# Varying an antibody Fv against a bacterial nucleotidyltransferase

Our target is a bacterial nucleotidyltransferase: MRDPQERLREMPEAITAIERHVHRSKAAFEQDELLQGWFVWNLQIIGEAARALPEDVRVLAPEIEWPRIVGMRNVLVHGYFDIDADIVWDAASRDAPALKPRIEQLLLRLEGQA

Our starting antibody Fv, numbered sequentially along each chain, is: VH: QVQLQESGPGLVKPSETLSLTCTVSGFSISEEYLHWVRQAPGKGLEWLGVIISGGFTMYNTPFTSRLTISVDTSKNQFSLKLSSVTAADTAVYYCARMDGYALDHWGQGTLVTVSS VL: EIVLTQSPDFQSVTPKEKVTITCRASQSVDRHLHWYQQKPDQSPKLLIKHVSQSVSGIPSRFSGSGSGTDFTLTINSLEAEDAATYYCQQSFNLPQTFGQGTKLEIK

Computed backbone of the complex, before any changes:
């Protein structure tokens, strides 16, 4: 069974994996199937980690839009023939980086309680 | 109970296509990260590629022109096709499930020999 | 690609000894480092994930440590059933790669 702090640590790690390649333009992303797969992979990791968190952890950070994060994962999981590149790019280039500091702050709260 | 089982021909002729199927149980194949890894006799483990939810695939660089990984959710199966094989492709082939970047469940493996 | 170099390649060990296996990455893999055990004619089995996180069903004598580029798998009080080949694996970047393996044999 997974420790909640492990789930949370996976999120900033996946965000950092995305950030390593976001400096490439949206046009380069649209032409690079491997980069698209890398972003989709790490976005799914983020969403699954969020989905698997216990509710008593999620309530410690009500400023995080948890349903939106999980909803994005569901779109990616179910869209496997027709992934919308704009959705993936926006999530990777904007939404995931903006989420990172909030997740890191939640990790600090949980580690301080220990 | 999570289980994965590889199946397919154990002998393939050079230049032909190696084709394997992984049958899974105990989880929803449509929501999991499914990998193929191989091990040449007496050698280490080599990652071949992954198919992720939504049908995206990523392949190890030497295999990008020869490898296809696909999934059939109605049969609870995913598969591997490796074209233009040579003796260097002789190996035990494993399918594996990923959870949190780690490969937490592996099939039993199937030996494929490439020989005239 | 990220090369993982394990040490030693081979070690002959006595039951009840403490055994240490190292894995060095050619660049930082942060905490994306996992350990597997493979017994002869068997598939690999996950032992430790994310450097040091325990895995259900794995004996507590297995532990991991390290970060960045230098990682260690430790077996406290080796059992005869631990004779196997051990692999580290990184999932930090594509392609995912494994170390070359460390074979433990019982004296």
């Amino acid at each position: 069974m997974r420790d909640p702090q492990e789930r949370l640590r996976e999120m900033p790690e996946a965000i950092t994996a995305i950030e390593r390649h976001v400096h490439r333009s949206k046009a380069a992303f649209e032409q690079d199937e491997l980069l698209q797969g890398w972003f989709v992979w790490n976005l799914q990791i983020i969403g699954e980690a969020a989905r698997a968190l216990p509710e008593d952890v999620r309530v410690l950070a009500p400023e995080i839009e948890w349903p939106r994060i999980v909803g994005m994962r569901n779109v990616l999981v179910h869209g496997y023939f027709d992934i919308d590149a704009d959705i993936v790019w926006d999530a990777a280039s904007r939404d995931a980086p903006a989420l990172k500091p909030r997740i890191e702050q939640l990790l600090l709260r949980l580690e301080g309680q220990a | 109970q999570v289980q994965l089982q590889e199946s397919g021909p154990g002998l393939v002729k050079p230049s032909e296509t190696l084709s394997l199927t992984c049958t899974v149980s105990g989880f929803s194949i449509s929501e999991e990260y499914l990998h193929w890894v191989r091990q040449a006799p007496g050698k280490g483990l080599e990652w071949l590629g992954v198919i992720i939810s939504g049908g995206f695939t990523m392949y190890n660089t030497p295999f990008t022109s020869r490898l296809t990984i696909s999934v059939d959710t109605s049969k609870n199966q995913f598969s591997l096709k490796l074209s233009s094989v040579t003796a260097a492709d002789t190996a035990v082939y494993y399918c594996a499930r990923m959870d949190g970047y780690a490969l937490d469940h592996w099939g039993q493996g199937t030996l494929v020999t490439v020989s005239s | 690609e990220i090369v993982l170099t394990q040490s030693p390649d081979f070690q002959s060990v006595t039951p009840k000894e403490k055994v240490t296996i190292t894995c060095r990455a050619s660049q930082s893999v942060d905490r994306h480092l996992h350990w597997y055990q493979q017994k002869p004619d068997q598939s690999p089995k996950l032992l430790i994930k994310h450097v040091s996180q325990s895995v259900s069903g794995i004996p507590s004598r297995f532990s991991g440590s390290g970060s960045g580029t230098d990682f260690t798998l430790t077996i406290n009080s080796l059992e005869a059933e631990d004779a196997a080949t051990y692999y580290c694996q990184q999932s930090f970047n594509l392609p995912q790669t494994f170390g070359q393996g460390t074979k433990l044999e019982i004296k």

Every structure and binding outcome here is a computational estimate, and none has been measured.

## 1. Heavy-chain Y101G

We begin with Y101G in CDR-H3, where heavy-chain Tyr101 hydrogen-bonds to target Asn42 and rests against target Ile45. Predicted affinity decreases sharply, and the mutant cannot be placed reliably on the target. Glycine has no side chain to supply either contact, which probably explains the loss. The starting design remains our parent sequence, the one we build on.

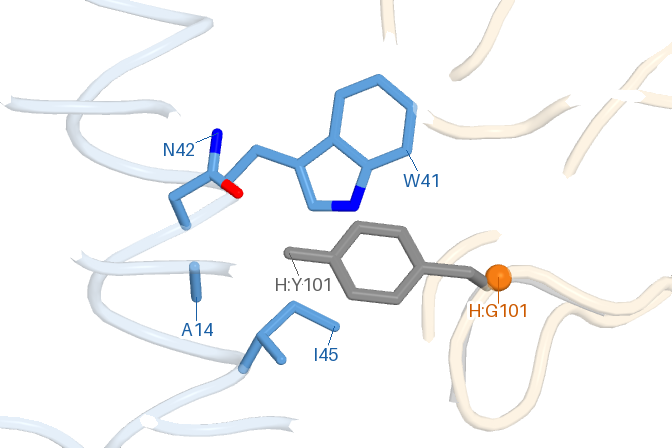
Heavy-chain Y101G is laid onto the parent pose, with the old side chain gray, the new residue orange, and target Trp41, Asn42 and Ile45 blue. In every panel, a dashed line is a polar contact in that particular model; only those that persist from model to model count as bonds in the text.

## 2. Heavy-chain Y101R

Now suppose the same tyrosine, with its contacts to target Asn42 and Ile45, becomes arginine. With Y101R, predicted affinity is essentially unchanged. Arginine also hydrogen-bonds to Asn42, suggesting that a long side chain with a polar tip can do this job. We keep tyrosine.

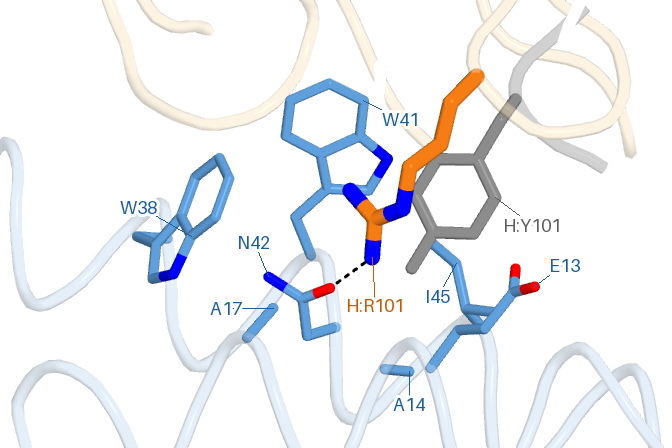
Heavy-chain Y101R appears with target Glu13, Trp38, Asn42 and Ile45.

## 3. Heavy-chain M58F

Let's move to CDR-H2, where heavy-chain Met58 lies against target Gly37 and Trp41. M58F is predicted to weaken binding, so we set it aside. The modelled complex is too uncertain to show new contacts, but a rigid ring may fit poorly so close to the target helix.

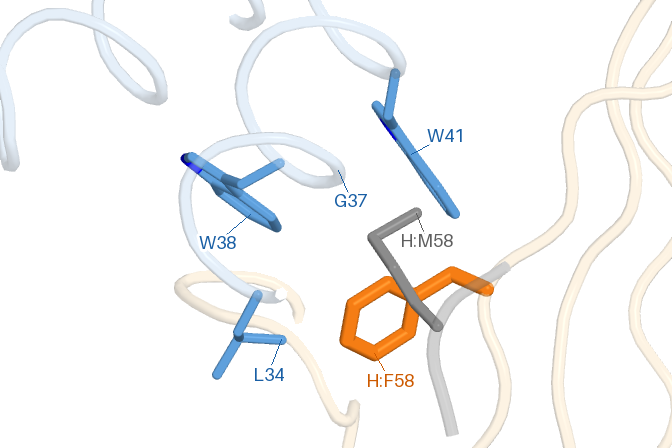
Heavy-chain M58F is shown beside target Leu34, Gly37, Trp38 and Trp41.

## 4. Light-chain N93S

In CDR-L3, N93S shortens light-chain Asn93, which hydrogen-bonds to target Arg20. The mutant is level with the parent sequence by the score. Serine only grazes target His21 and Trp38, so the original bond seems to contribute little. Asparagine stays.

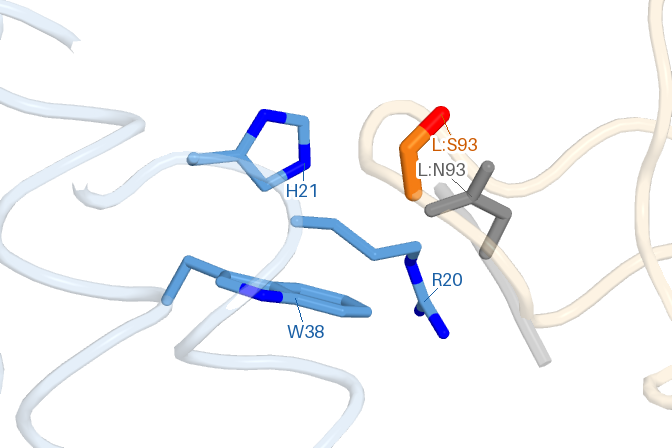
Light-chain N93S is drawn with target Arg20, His21 and Trp38.

## 5. Heavy-chain M58L

Back at heavy-chain Met58, next to target Gly37 and Trp41, we try M58L. Predicted affinity increases. Leucine settles against target Leu34 and Gly37, while heavy-chain Tyr33 gains a hydrogen bond to the backbone of target Trp41. A compact, branched side chain plausibly suits this nonpolar patch. M58L enters the parent sequence.

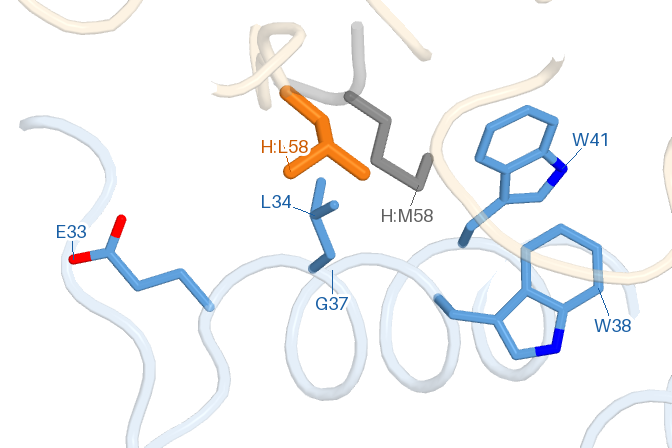
Heavy-chain M58L appears near target Leu34, Gly37 and Trp41.

## 6. Heavy-chain Y101F

Y101F removes only the hydroxyl of heavy-chain Tyr101, a residue that now touches target Glu13, Trp38, Trp41, Asn42 and Ile45 and still hydrogen-bonds to Asn42. The mutation is predicted to weaken binding greatly, and no dependable pose emerges. Since arginine is tolerated and phenylalanine is not, the hydrogen bond looks more important than the ring. We retain tyrosine.

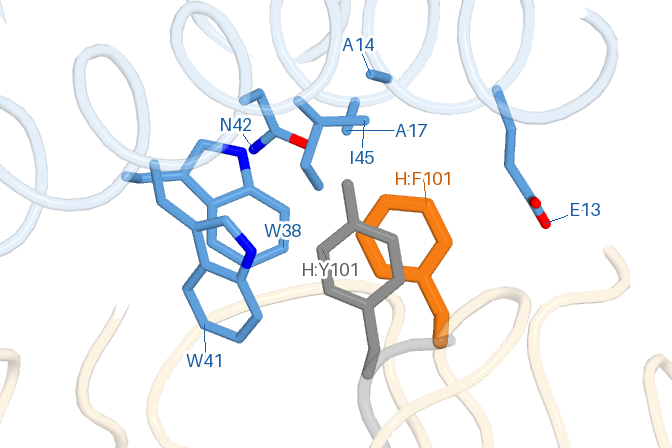
Heavy-chain Y101F is shown among target Glu13, Trp38, Trp41, Asn42 and Ile45.

## 7. Heavy-chain S53T/Y101F with light-chain L94Y

Next we combine heavy-chain S53T/Y101F with light-chain L94Y. Heavy-chain Ser53 brushes target Gln44, Glu48 and Arg73, heavy-chain Tyr101 bonds to target Asn42, and light-chain Leu94 meets target Leu34, Trp38 and Trp41. This mutant is far inferior by the score, its placement is uncertain, and we drop it. Y101F alone could account for that, so we cannot judge the other mutations.

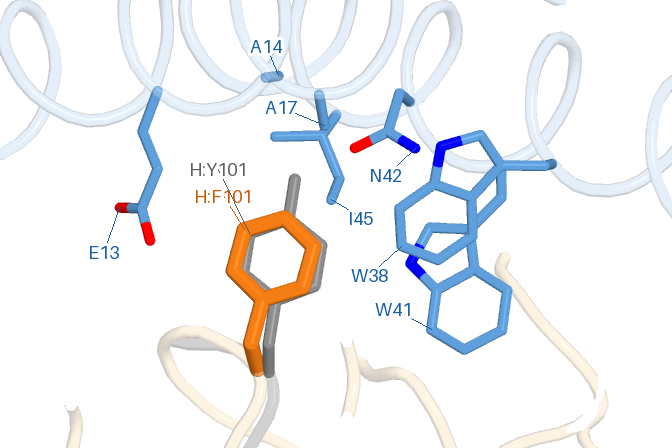
Heavy-chain Y101F from this mutant is laid onto the parent pose near target Trp38, Trp41 and Asn42.

## 8. Light-chain N93D

N93D puts a negative charge at light-chain Asn93, which currently just skims target His21. Predicted affinity holds about steady. Aspartate hydrogen-bonds to His21 and light-chain Lys49 gains a salt bridge to target Glu6, but heavy-chain Tyr33 loses its bond to the target backbone. These changes may cancel, and the parent sequence stands.

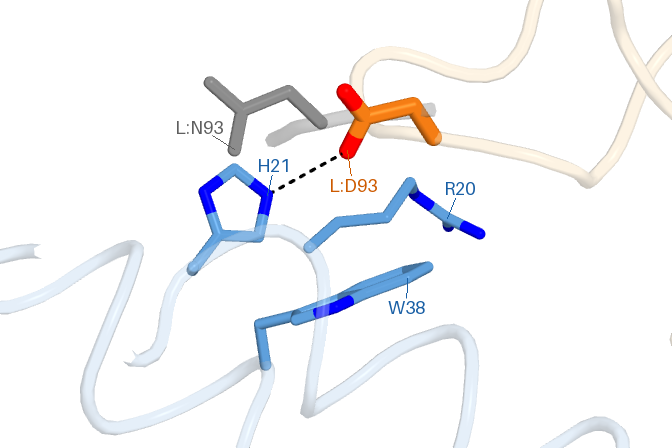
Light-chain N93D appears beside target Arg20, His21 and Trp38.

## 9. Heavy-chain S53E/G54D with light-chain S91D

Here we pair heavy-chain S53E/G54D with light-chain S91D. The original residues make only glancing contacts: heavy-chain Ser53 with target Gln44, Glu48 and Arg73, heavy-chain Gly54 with that arginine, and light-chain Ser91 with target Arg20 and Trp38.

Predicted affinity decreases steeply, with no trustworthy pose, and we keep none of these mutations. Repulsion from target Glu48, buried charge or lost glycine flexibility could each contribute, but we cannot separate them.

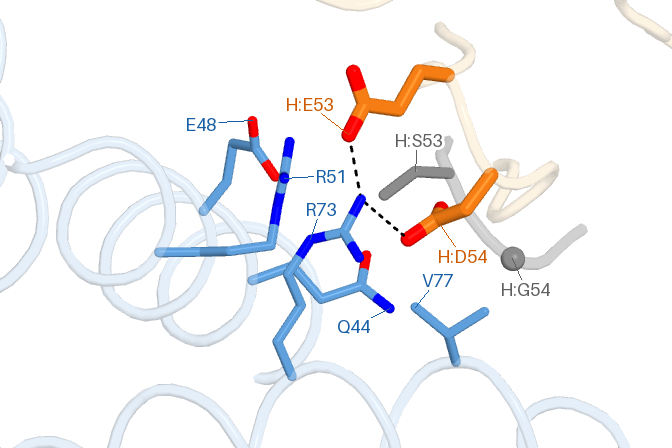
Heavy-chain S53E/G54D is drawn with target Gln44, Glu48, Arg51 and Arg73.

## 10. Heavy-chain F56Y

F56Y adds a hydroxyl to heavy-chain Phe56, a CDR-H2 residue lying against target Gly37, Val40 and Ile83. The mutant is superior by the score and becomes the parent sequence. Tyrosine touches the same residues, so the contacts do not explain the gain.

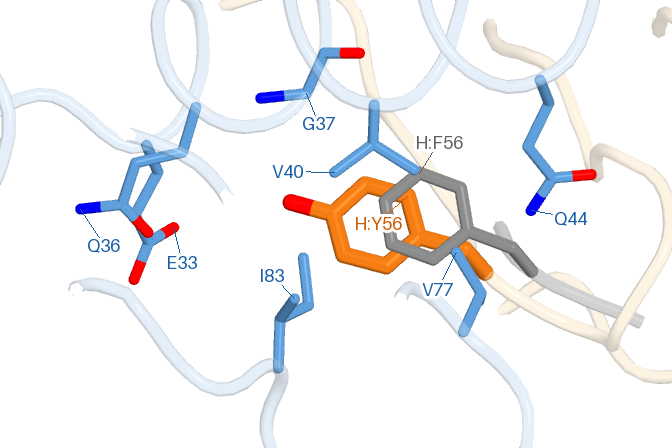
Heavy-chain F56Y is shown with target Gly37, Val40 and Ile83.

## 11. Light-chain K49N

What about the framework? K49N replaces light-chain Lys49, which has no consistent target contact in the parent sequence. It is predicted to weaken binding substantially. Asparagine makes faint contact with target Arg2, and heavy-chain Tyr101 loses its packing against target Trp41. The effect may be indirect, perhaps through loop positioning, though these small changes hardly explain its size. Lysine stays.

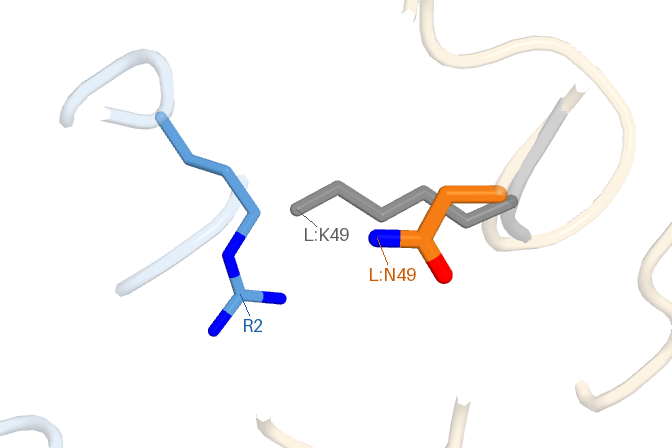
Light-chain K49N appears near target Arg2, with the old binder laid onto the new pose.

## 12. Heavy-chain M98H

In CDR-H3, heavy-chain Met98 leans on target Trp41. With M98H, predicted affinity decreases greatly, and the Fv has no well-defined position. A rigid, polar imidazole is probably a poor substitute for flexible, nonpolar methionine against the tryptophan ring. We keep methionine.

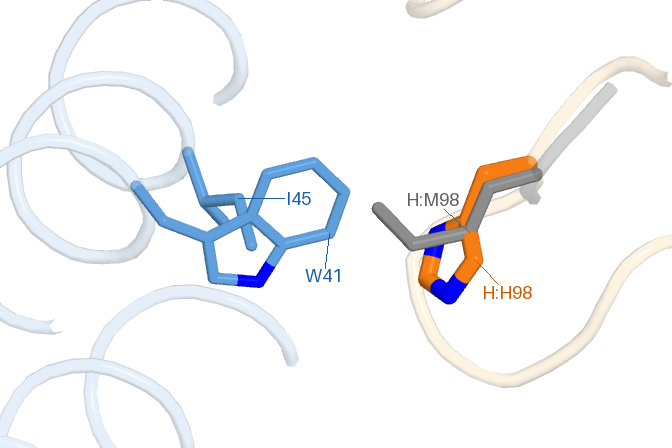
Heavy-chain M98H is shown beside target Trp41 and Ile45.

## 13. Light-chain R31K/H32P/Q96Y

R31K/H32P/Q96Y changes two light-chain loops together. In CDR-L1, Arg31 has no regular partner and His32 grazes target Arg20; in CDR-L3, Gln96 brushes target Trp41. The combination is predicted to strengthen binding, and we carry it forward whole.

On the light chain, Pro32 now presses against target Arg20, Lys31 lightly touches it, and Asp30 gains a salt bridge to it, while Tyr96 meets target Trp38. On the heavy chain, Glu32 gains a salt bridge to target Arg2, Tyr101 trades target Trp41 for Ala17, and Tyr33 and Ser53 lose hydrogen bonds to the target's Trp41 backbone and Gln44, respectively. A closer fit around target Arg20 and Trp38 may outweigh those losses, but no single mutation can take the credit.

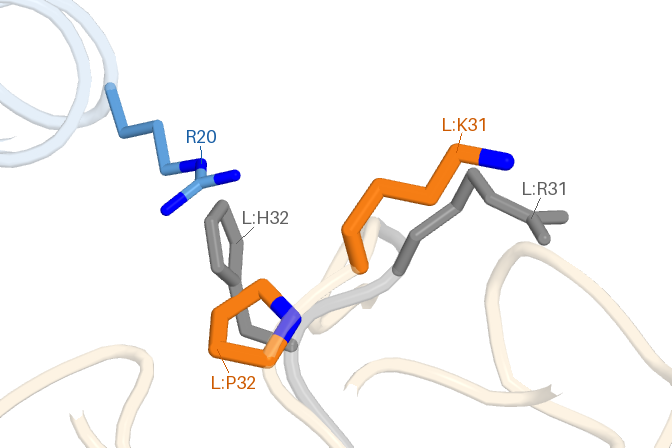
Light-chain R31K/H32P appears with target Arg20, with the old binder laid onto the new pose.

## 14. Heavy-chain S53T/Y101V with light-chain N93F

Consider heavy-chain S53T/Y101V together with light-chain N93F. Heavy-chain Ser53 bonds through its backbone to target Gln44, heavy-chain Tyr101 contacts target Glu13, Ala17 and Trp38 while bonding to Asn42, and light-chain Asn93 rests on target His21. The mutant is far inferior by the score and yields no reliable complex, so we discard it. Valine's inability to bond to target Asn42 is a likely cause, although the other mutations may contribute.

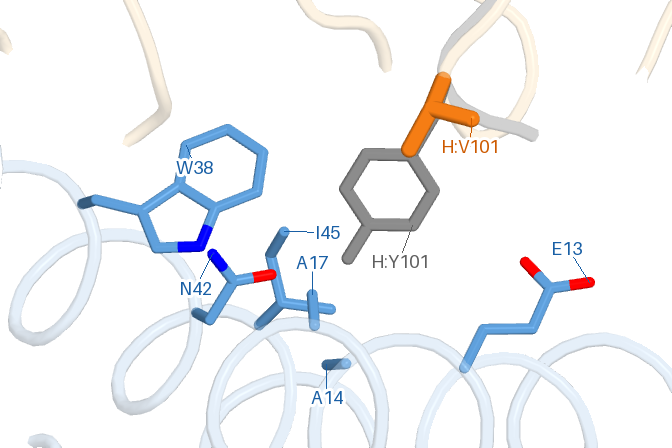
Heavy-chain Y101V is laid onto the parent pose near target Glu13, Ala17, Trp38 and Asn42.

## 15. Light-chain Y96D

Y96D exchanges light-chain Tyr96, which sits against target Trp38, for a small acid. Predicted affinity decreases markedly. Aspartate finds no lasting partner, light-chain Asp30 loses its salt bridge to target Arg20, and heavy-chain Asp99 approaches the like charge of target Glu10. Heavy-chain Tyr101 also shifts its packing from target Ala17 to Asn42 and Ile45. We keep light-chain Tyr96, whose ring probably helps hold this arrangement together.

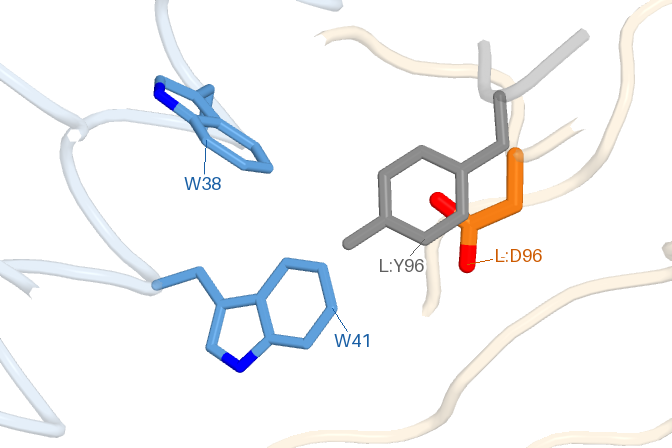
Light-chain Y96D is drawn beside target Trp38 and Trp41.

## 16. Heavy-chain Y56I

We return to heavy-chain Tyr56, which now only skims target Leu76, Val77, His78 and Gly79. Y56I is predicted to strengthen binding and joins the parent sequence. Isoleucine nestles against target Tyr80, plausibly replacing loose contacts with firmer hydrophobic packing. Notice that this position has different neighbors than when tyrosine was adopted, so its preference may depend on the pose.

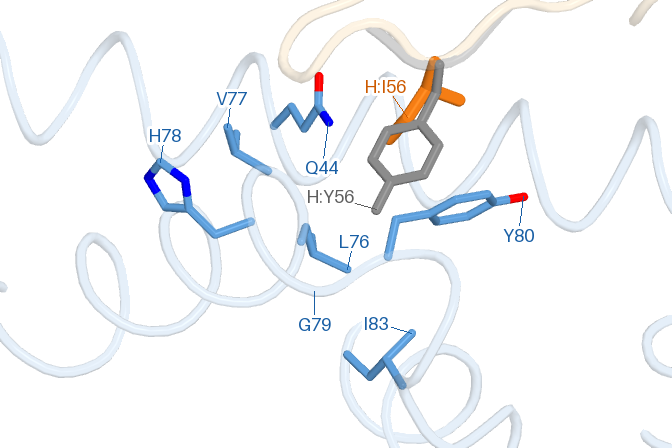
Heavy-chain Y56I appears with target Leu76, Val77, His78, Gly79 and Tyr80.

## 17. Heavy-chain L58I

L58I moves the branch point of heavy-chain Leu58, currently against target Gly37 and Trp41. The two sequences are comparable by the score. Isoleucine keeps both contacts, suggesting that either branched shape fits, and leucine stays.

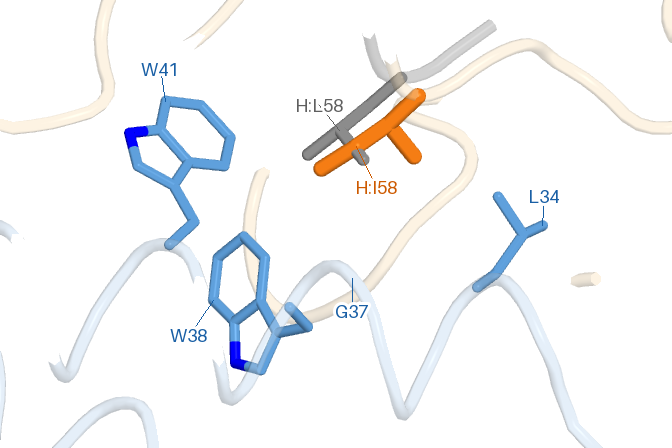
Heavy-chain L58I is shown near target Leu34, Gly37, Trp38 and Trp41.

## What this target wants from a binder

Our best design carries heavy-chain F56I/M58L and light-chain R31K/H32P/Q96Y. It has a confidently modelled interface and is far superior to the start by the score.

Here is its sequence: VH: QVQLQESGPGLVKPSETLSLTCTVSGFSISEEYLHWVRQAPGKGLEWLGVIISGGITLYNTPFTSRLTISVDTSKNQFSLKLSSVTAADTAVYYCARMDGYALDHWGQGTLVTVSS VL: EIVLTQSPDFQSVTPKEKVTITCRASQSVDKPLHWYQQKPDQSPKLLIKHVSQSVSGIPSRFSGSGSGTDFTLTINSLEAEDAATYYCQQSFNLPYTFGQGTKLEIK

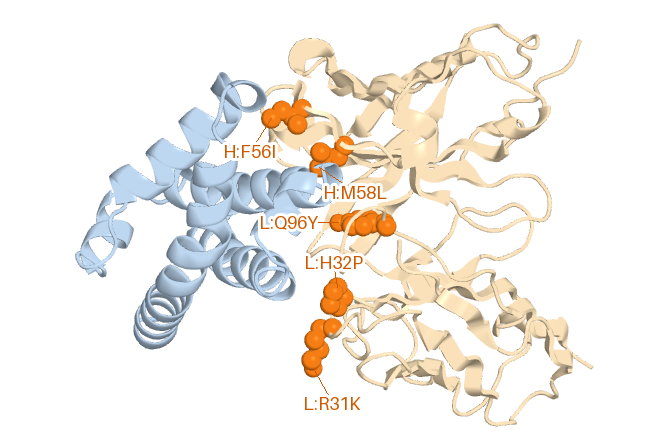
The whole final complex shows the target in pale blue, the binder in pale orange, and side chains that differ from the start as orange spheres.

The predictions favor a largely nonpolar surface around the target's helical Trp38 and Trp41. Heavy-chain Tyr33, His35, Val50, Ile52, Leu58 and Met98 surround target Trp41, while light-chain Leu94 and Tyr96 cover target Trp38. Branched aliphatic side chains are favored at heavy-chain position 58 and, in the final pose, at position 56 beside target Tyr80.

They also favor well-placed polar groups, above all a long hydrogen-bonding side chain at heavy-chain position 101 that reaches target Asn42. In the best model, heavy-chain Tyr33 and Ser53 bond to target Glu48, and light-chain Asp30 pairs with target Arg20, against which light-chain Pro32 and Phe92 rest. Light-chain position 93 accepts several small polar residues.

Finally, the predictions argue against removing the hydrogen-bonding group at heavy-chain position 101, placing phenylalanine at 58 or histidine at 98, and introducing light-chain Asp96 or Asn49. They also disfavor adding acids together at heavy-chain positions 53 and 54 and light-chain position 91, even with target arginines nearby.